User: The target is a thioredoxin family protein from Sediminimonas: MNAPPAPADIYRDAVARDLDTIAGLSEQLFAPTQQGFGPAGQRATIALFTRGGCAPCKQAEAELRKLTSKTGVRVTLFDMDEHAELAAKLGLDSAPSYVMRDRMLRGHMPAIVLKRYIREARAQD

The starting minibinder is: SQEQFDAYEDLFIKLYDFQERNKDPKKVLKRFKKVRRQLIALGASKDILDQLDNFRKHYIAANV

Computed backbone of the complex, before any changes:
């Protein structure tokens, strides 16, 4: 029996699983779509998952529109109820959630966090 | 300054990481209080403190 993993190892393993999951779903998540904002016909940098009747989701969308408006970043919108299987495969249990190629952010995020991650995602593109 | 904003970003990201790893809301809320004091000590503006307070509000609604 192996020793139980340390808390940091549990977190690192969860992050690695998220990355594997994102990679396996990358085309579905980031392919150009009609539902979203930013440059049309472009692959998405962020997949934003929301629910209907969700005030934090409307706030998150408004914040992302502002943060990405001059960045060249495309955001694709996914309704979690219309895409229930996809949300389940990603382990998304709250709305809003943000999926990027290198991370998942579960729950509403402050603008300062989103701004940092948008900047990092642009540097990778 | 840019160094100050980098420090604010780091505190928020570490707080997010902490709440992802800790399922006890009391521990997470205590960490929110600590981060708030650290932001004040670093001279964070009202806008930055409001972002933290809003983050705390959403955390409570989802987890408490």

Advisor: Every structure and binding effect discussed here is computed rather than measured.

User: Judge the binder mutant with F5→L and F12→N: does predicted binding drop?

Advisor: Yes, it drops sharply, and no reliable complex emerges. Both sit in the binder's first helix, where F5 grazes target I112 and F12 rests against target P110, I112 and V113. Polar asparagine probably suits that greasy patch poorly, though the two effects can't be separated.

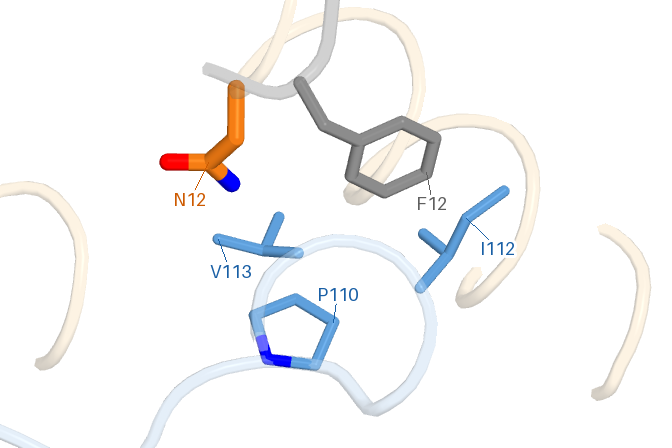
F12→N beside target P110, I112 and V113, with the old side chain gray, the new one orange and target residues blue. Each close-up shows one of several predicted models, with close polar atoms joined by dashes; the text goes by what most predictions agree on, which may be fewer bonds.

User: Could Q51→K weaken the interaction?

Advisor: Yes, it likely weakens it greatly. From the binder's third helix, Q51 hydrogen-bonds to the backbone of target A111 and I112, while the lysine mutant has no dependable pose. Glutamine's amide both donates and accepts hydrogen bonds, whereas lysine only donates and brings a charge, which may explain the loss.

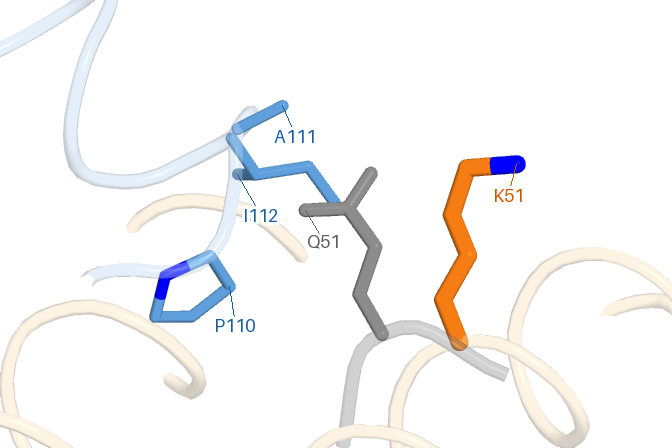
Q51→K beside target P110, A111 and I112.

User: What's the verdict on Y16→F?

Advisor: Unfavourable, with weaker predicted binding. Phenylalanine still lies against target L105 and M109, but lacks the hydroxyl that bonds to the backbone of target M104. That bond plausibly helps the starting design.

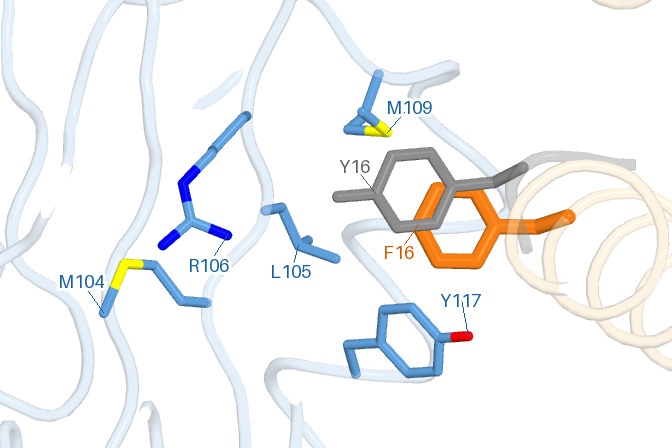
Y16→F among target M104, L105, R106 and M109.

User: Does the mutant with R21→Y and Q51→Y outperform the best design so far?

Advisor: No, it is predicted to underperform badly, without settling into a credible pose. R21 normally leans on target Y11, and Q51 supplies the backbone bonds. Replacing Q51 alone is already costly, so it is the likelier cause, but R21→Y may contribute.

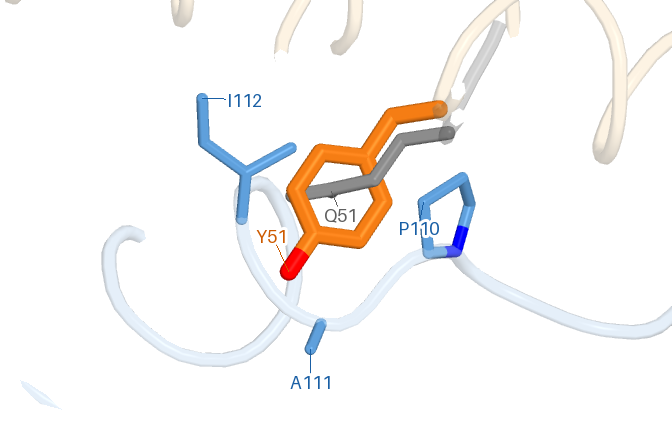
Q51→Y beside target P110, A111 and I112.

User: Would F5→Y with E9→K tighten or loosen the grip?

Advisor: Loosen it greatly, by prediction, leaving the binder's placement uncertain. F5 only brushes target I112, but E9, a turn along the helix, touches I112 and forms salt bridges with target R116 and R119. Lysine there would probably turn attraction into repulsion.

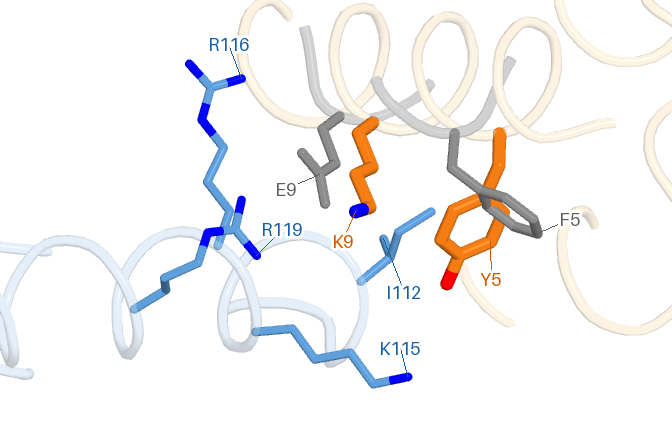
E9→K and F5→Y near target I112, R116 and R119.

User: Suppose R21→M were present. Would this become a poorer binder?

Advisor: No, a better one is predicted. Arginine touches only target Y11, while methionine also nestles against target P7 and A8. A flexible, uncharged side chain seems to suit this nonpolar helix surface. This mutant becomes the best design so far.

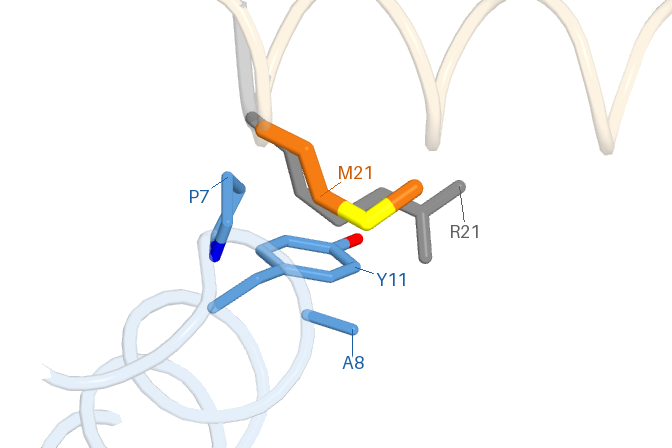
R21→M beside target P7, A8 and Y11.

User: Judge the A62→K mutant: does binding drop?

Advisor: No, it holds steady in the prediction. A62, late in the third helix, has no lasting target contact, and lysine reaches target S94 for a hydrogen bond. Meanwhile binder Y16 loses a bond it now makes to the backbone of target R106, perhaps cancelling the gain. A62 stays.

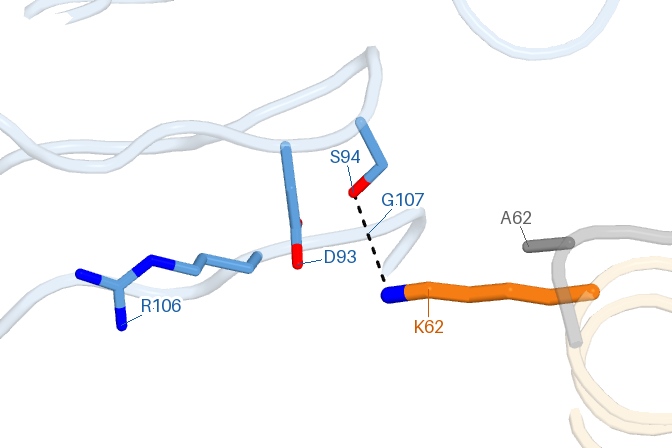
A62→K near target D93, S94 and R106.

User: Could Y16→L with I48→V weaken the interaction?

Advisor: Unlikely; it should stay similar. Leucine keeps contact with target M109 but gives up L105 and the backbone bonds to M104 and R106. Valine loses I48's faint touch on target I112, and binder H58 loses a bond to target Q59. The contacts don't explain this tolerance, but Y16's hydroxyl appears dispensable here. Neither mutation is kept.

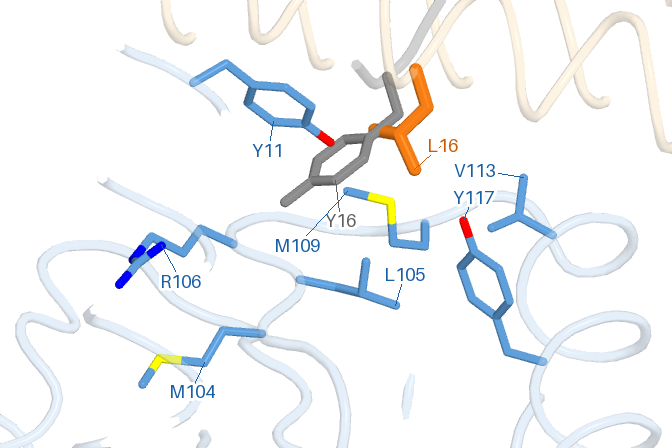
Y16→L among target M104, L105, R106 and M109.

User: What's the verdict on F5→Y with D17→E?

Advisor: Favourable: predicted binding improves. Either ring at position 5 lies against target I112. E17 stays against target Y11 without D17's hydrogen bond to it, and binder Y16 loses its bond to target R106's backbone, so the contacts don't account for the gain. Both mutations carry forward, and F5→Y's success here points to E9→K as the earlier problem.

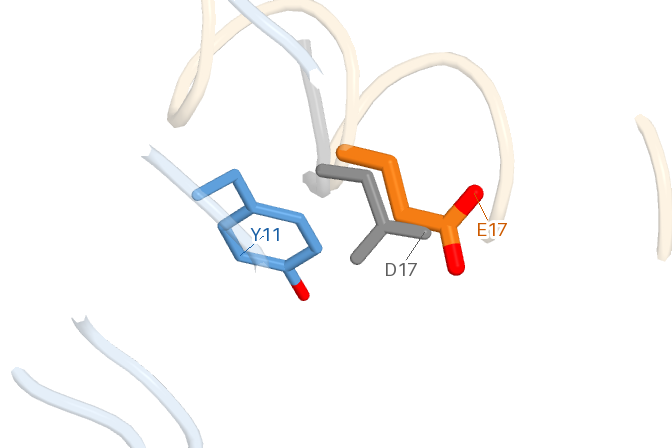
D17→E beside target Y11.

User: Does the N54→E mutant outperform the best design so far?

Advisor: No, they are predicted to perform alike. N54, in the third helix, just skims target Q59 and H108. Glutamate bonds to Q59 and rests on H108, but the cost of shedding water from its charge may offset that. N54 stays.

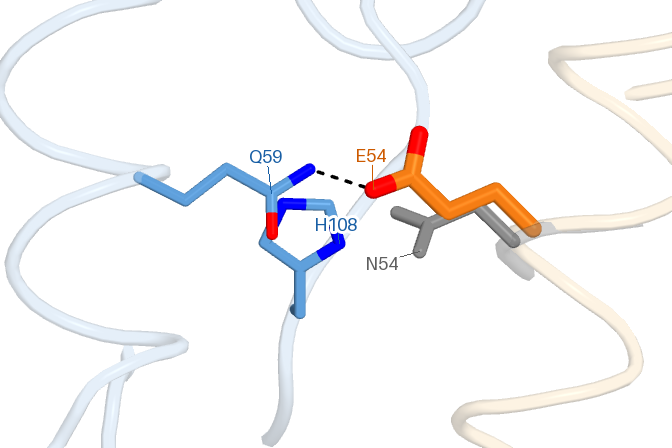
N54→E beside target Q59 and H108.

User: Would E20→R with Q51→M tighten or loosen the grip?

Advisor: Loosen it, the prediction says. R20 keeps E20's contact with target Y11 but also presses against the like-charged target R106, and binder E17 slips off Y11. M51 touches target P110 and I112 yet cannot make glutamine's backbone bonds. Either mutation could be responsible.

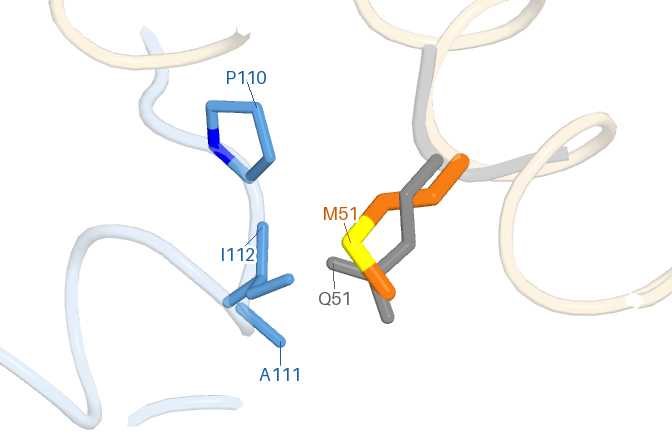
Q51→M beside target P110, A111 and I112.

User: Suppose I13→Y and N54→D were present. Would this become a poorer binder?

Advisor: Yes, a much poorer one is expected. I13, in the first helix, fits against target V113, R116 and Y117, while tyrosine touches only Y117. Binder E9 also loses its salt bridge to R116, and D54 bonds to target Q59. The ring may be too bulky for isoleucine's niche, though this pair doesn't isolate it.

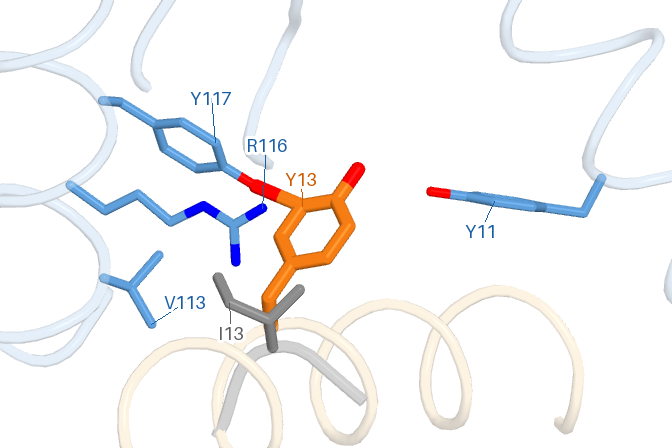
I13→Y among target V113, R116 and Y117.

User: Judge the mutant with F55→W and A62→K: does binding drop?

Advisor: No, predicted binding climbs. F55 touches target P110, and the broader tryptophan extends to H108 and V113. K62 forms a salt bridge with target D93 and hydrogen bonds to S94 and R106's backbone. Binder N54 gains a bond to H108, while Q51 stops resting on I112. A62→K alone is neutral in an earlier design, so tryptophan may add the benefit or help position the lysine. Both join the best design so far.

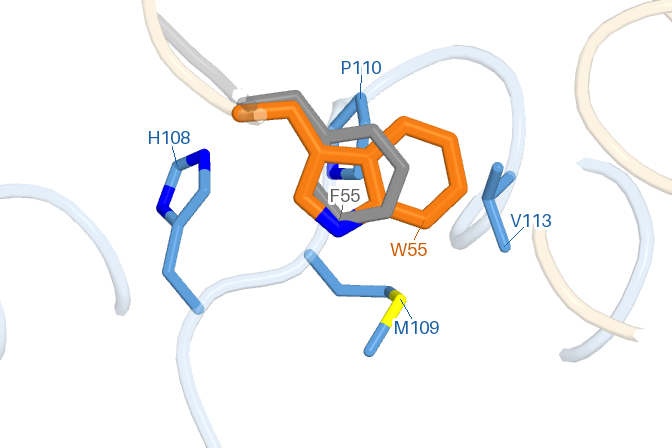
F55→W beside target H108, P110 and V113.

User: Could Y8→Q with N54→D weaken the interaction?

Advisor: Unlikely; it should stay similar. Binder position 8 only grazes target I112 either way, and D54 keeps asparagine's bond to target H108. Binder W55 loses contact with H108, and K62 its bond to target S94, at no clear cost. Neither mutation is kept, but tolerance of D54 here further implicates I13→Y in the earlier drop.

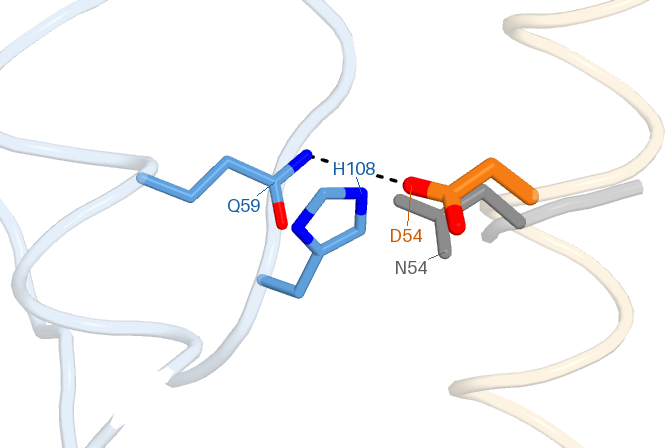
N54→D beside target Q59 and H108.

User: What's the verdict on I48→Y?

Advisor: Neutral, with predicted binding about unchanged. Tyrosine lies against target I112, which isoleucine hardly reaches, and binder K62 settles against target S94. Extra contact from this fringe of the third helix seems to add little, so I48 stays.

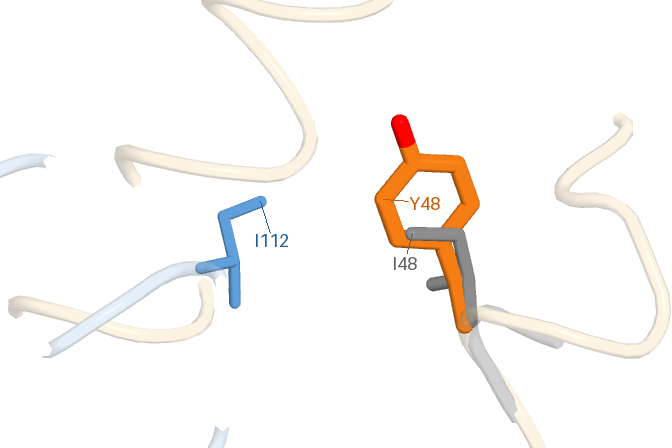
I48→Y beside target I112.

User: Does the mutant with E17→K and E20→K outperform the best design so far?

Advisor: No, their predicted binding is alike. Both lysines lie against target Y11 as the glutamates do, suggesting that their carbon chains matter more than their charge. K20 sits near the positive target R106 and binder M21 loses contact with target A8, without evident penalty. The glutamates stay.

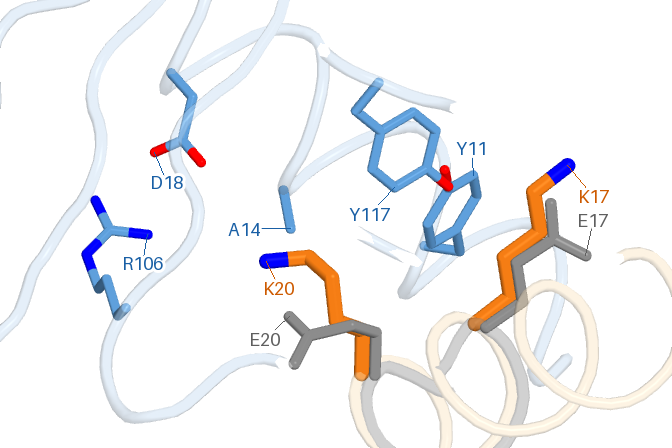
E17→K and E20→K near target Y11 and R106.

User: Would W55→N with K62→S tighten or loosen the grip?

Advisor: Loosen it, according to the prediction. Asparagine keeps target P110 but loses H108 and V113, and serine holds none of lysine's links to target D93, S94 and R106. Binder N54's bond to H108 also goes. Both side chains are probably too short, though their shares of the loss are unknown.

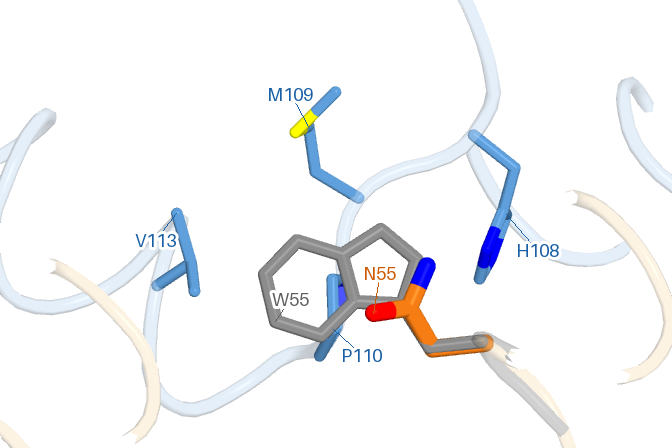
W55→N beside target H108, P110 and V113.

User: Which design is best overall?

Advisor: The one carrying F5→Y, D17→E, R21→M, F55→W and A62→K is predicted to bind far better than the start, with a confidently modelled interface: SQEQYDAYEDLFIKLYEFQEMNKDPKKVLKRFKKVRRQLIALGASKDILDQLDNWRKHYIAKNV

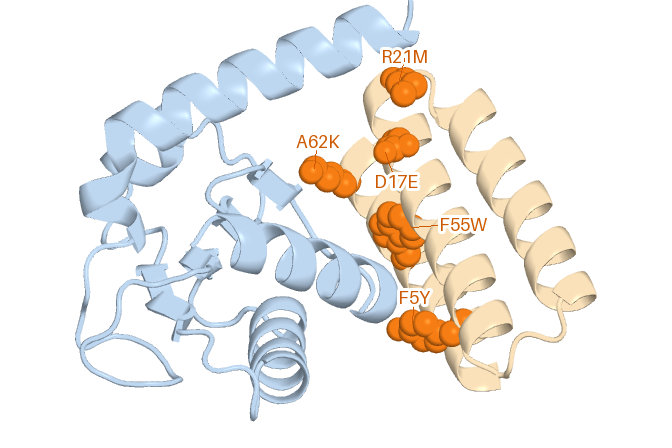
The final complex, with the target pale blue, the binder pale orange and side chains that differ from the start as orange spheres.

User: What does this target want from a binder?

Advisor: The predictions favour nonpolar cover over target P110, I112, V113 and Y117, supplied by aromatic F12, compact I13 and broad W55 on the binder. Binder Y16 covers target L105 and M109, and an uncharged M21 suits target P7, A8 and Y11.

Around that core, they favour an acidic E9 facing target R116 and R119, Q51's amide against the backbone of target A111 and I112, and, alongside W55, a long positive K62 reaching target D93. Binder positions 8, 17, 20, 48 and 54 appear more forgiving.

They disfavour replacing Q51, and removing Y16's hydroxyl alone is costly in the starting design. On evidence from paired mutations, also avoid a positive charge at binder position 9, a bulky ring at 13, and small polar side chains at 12 and 55.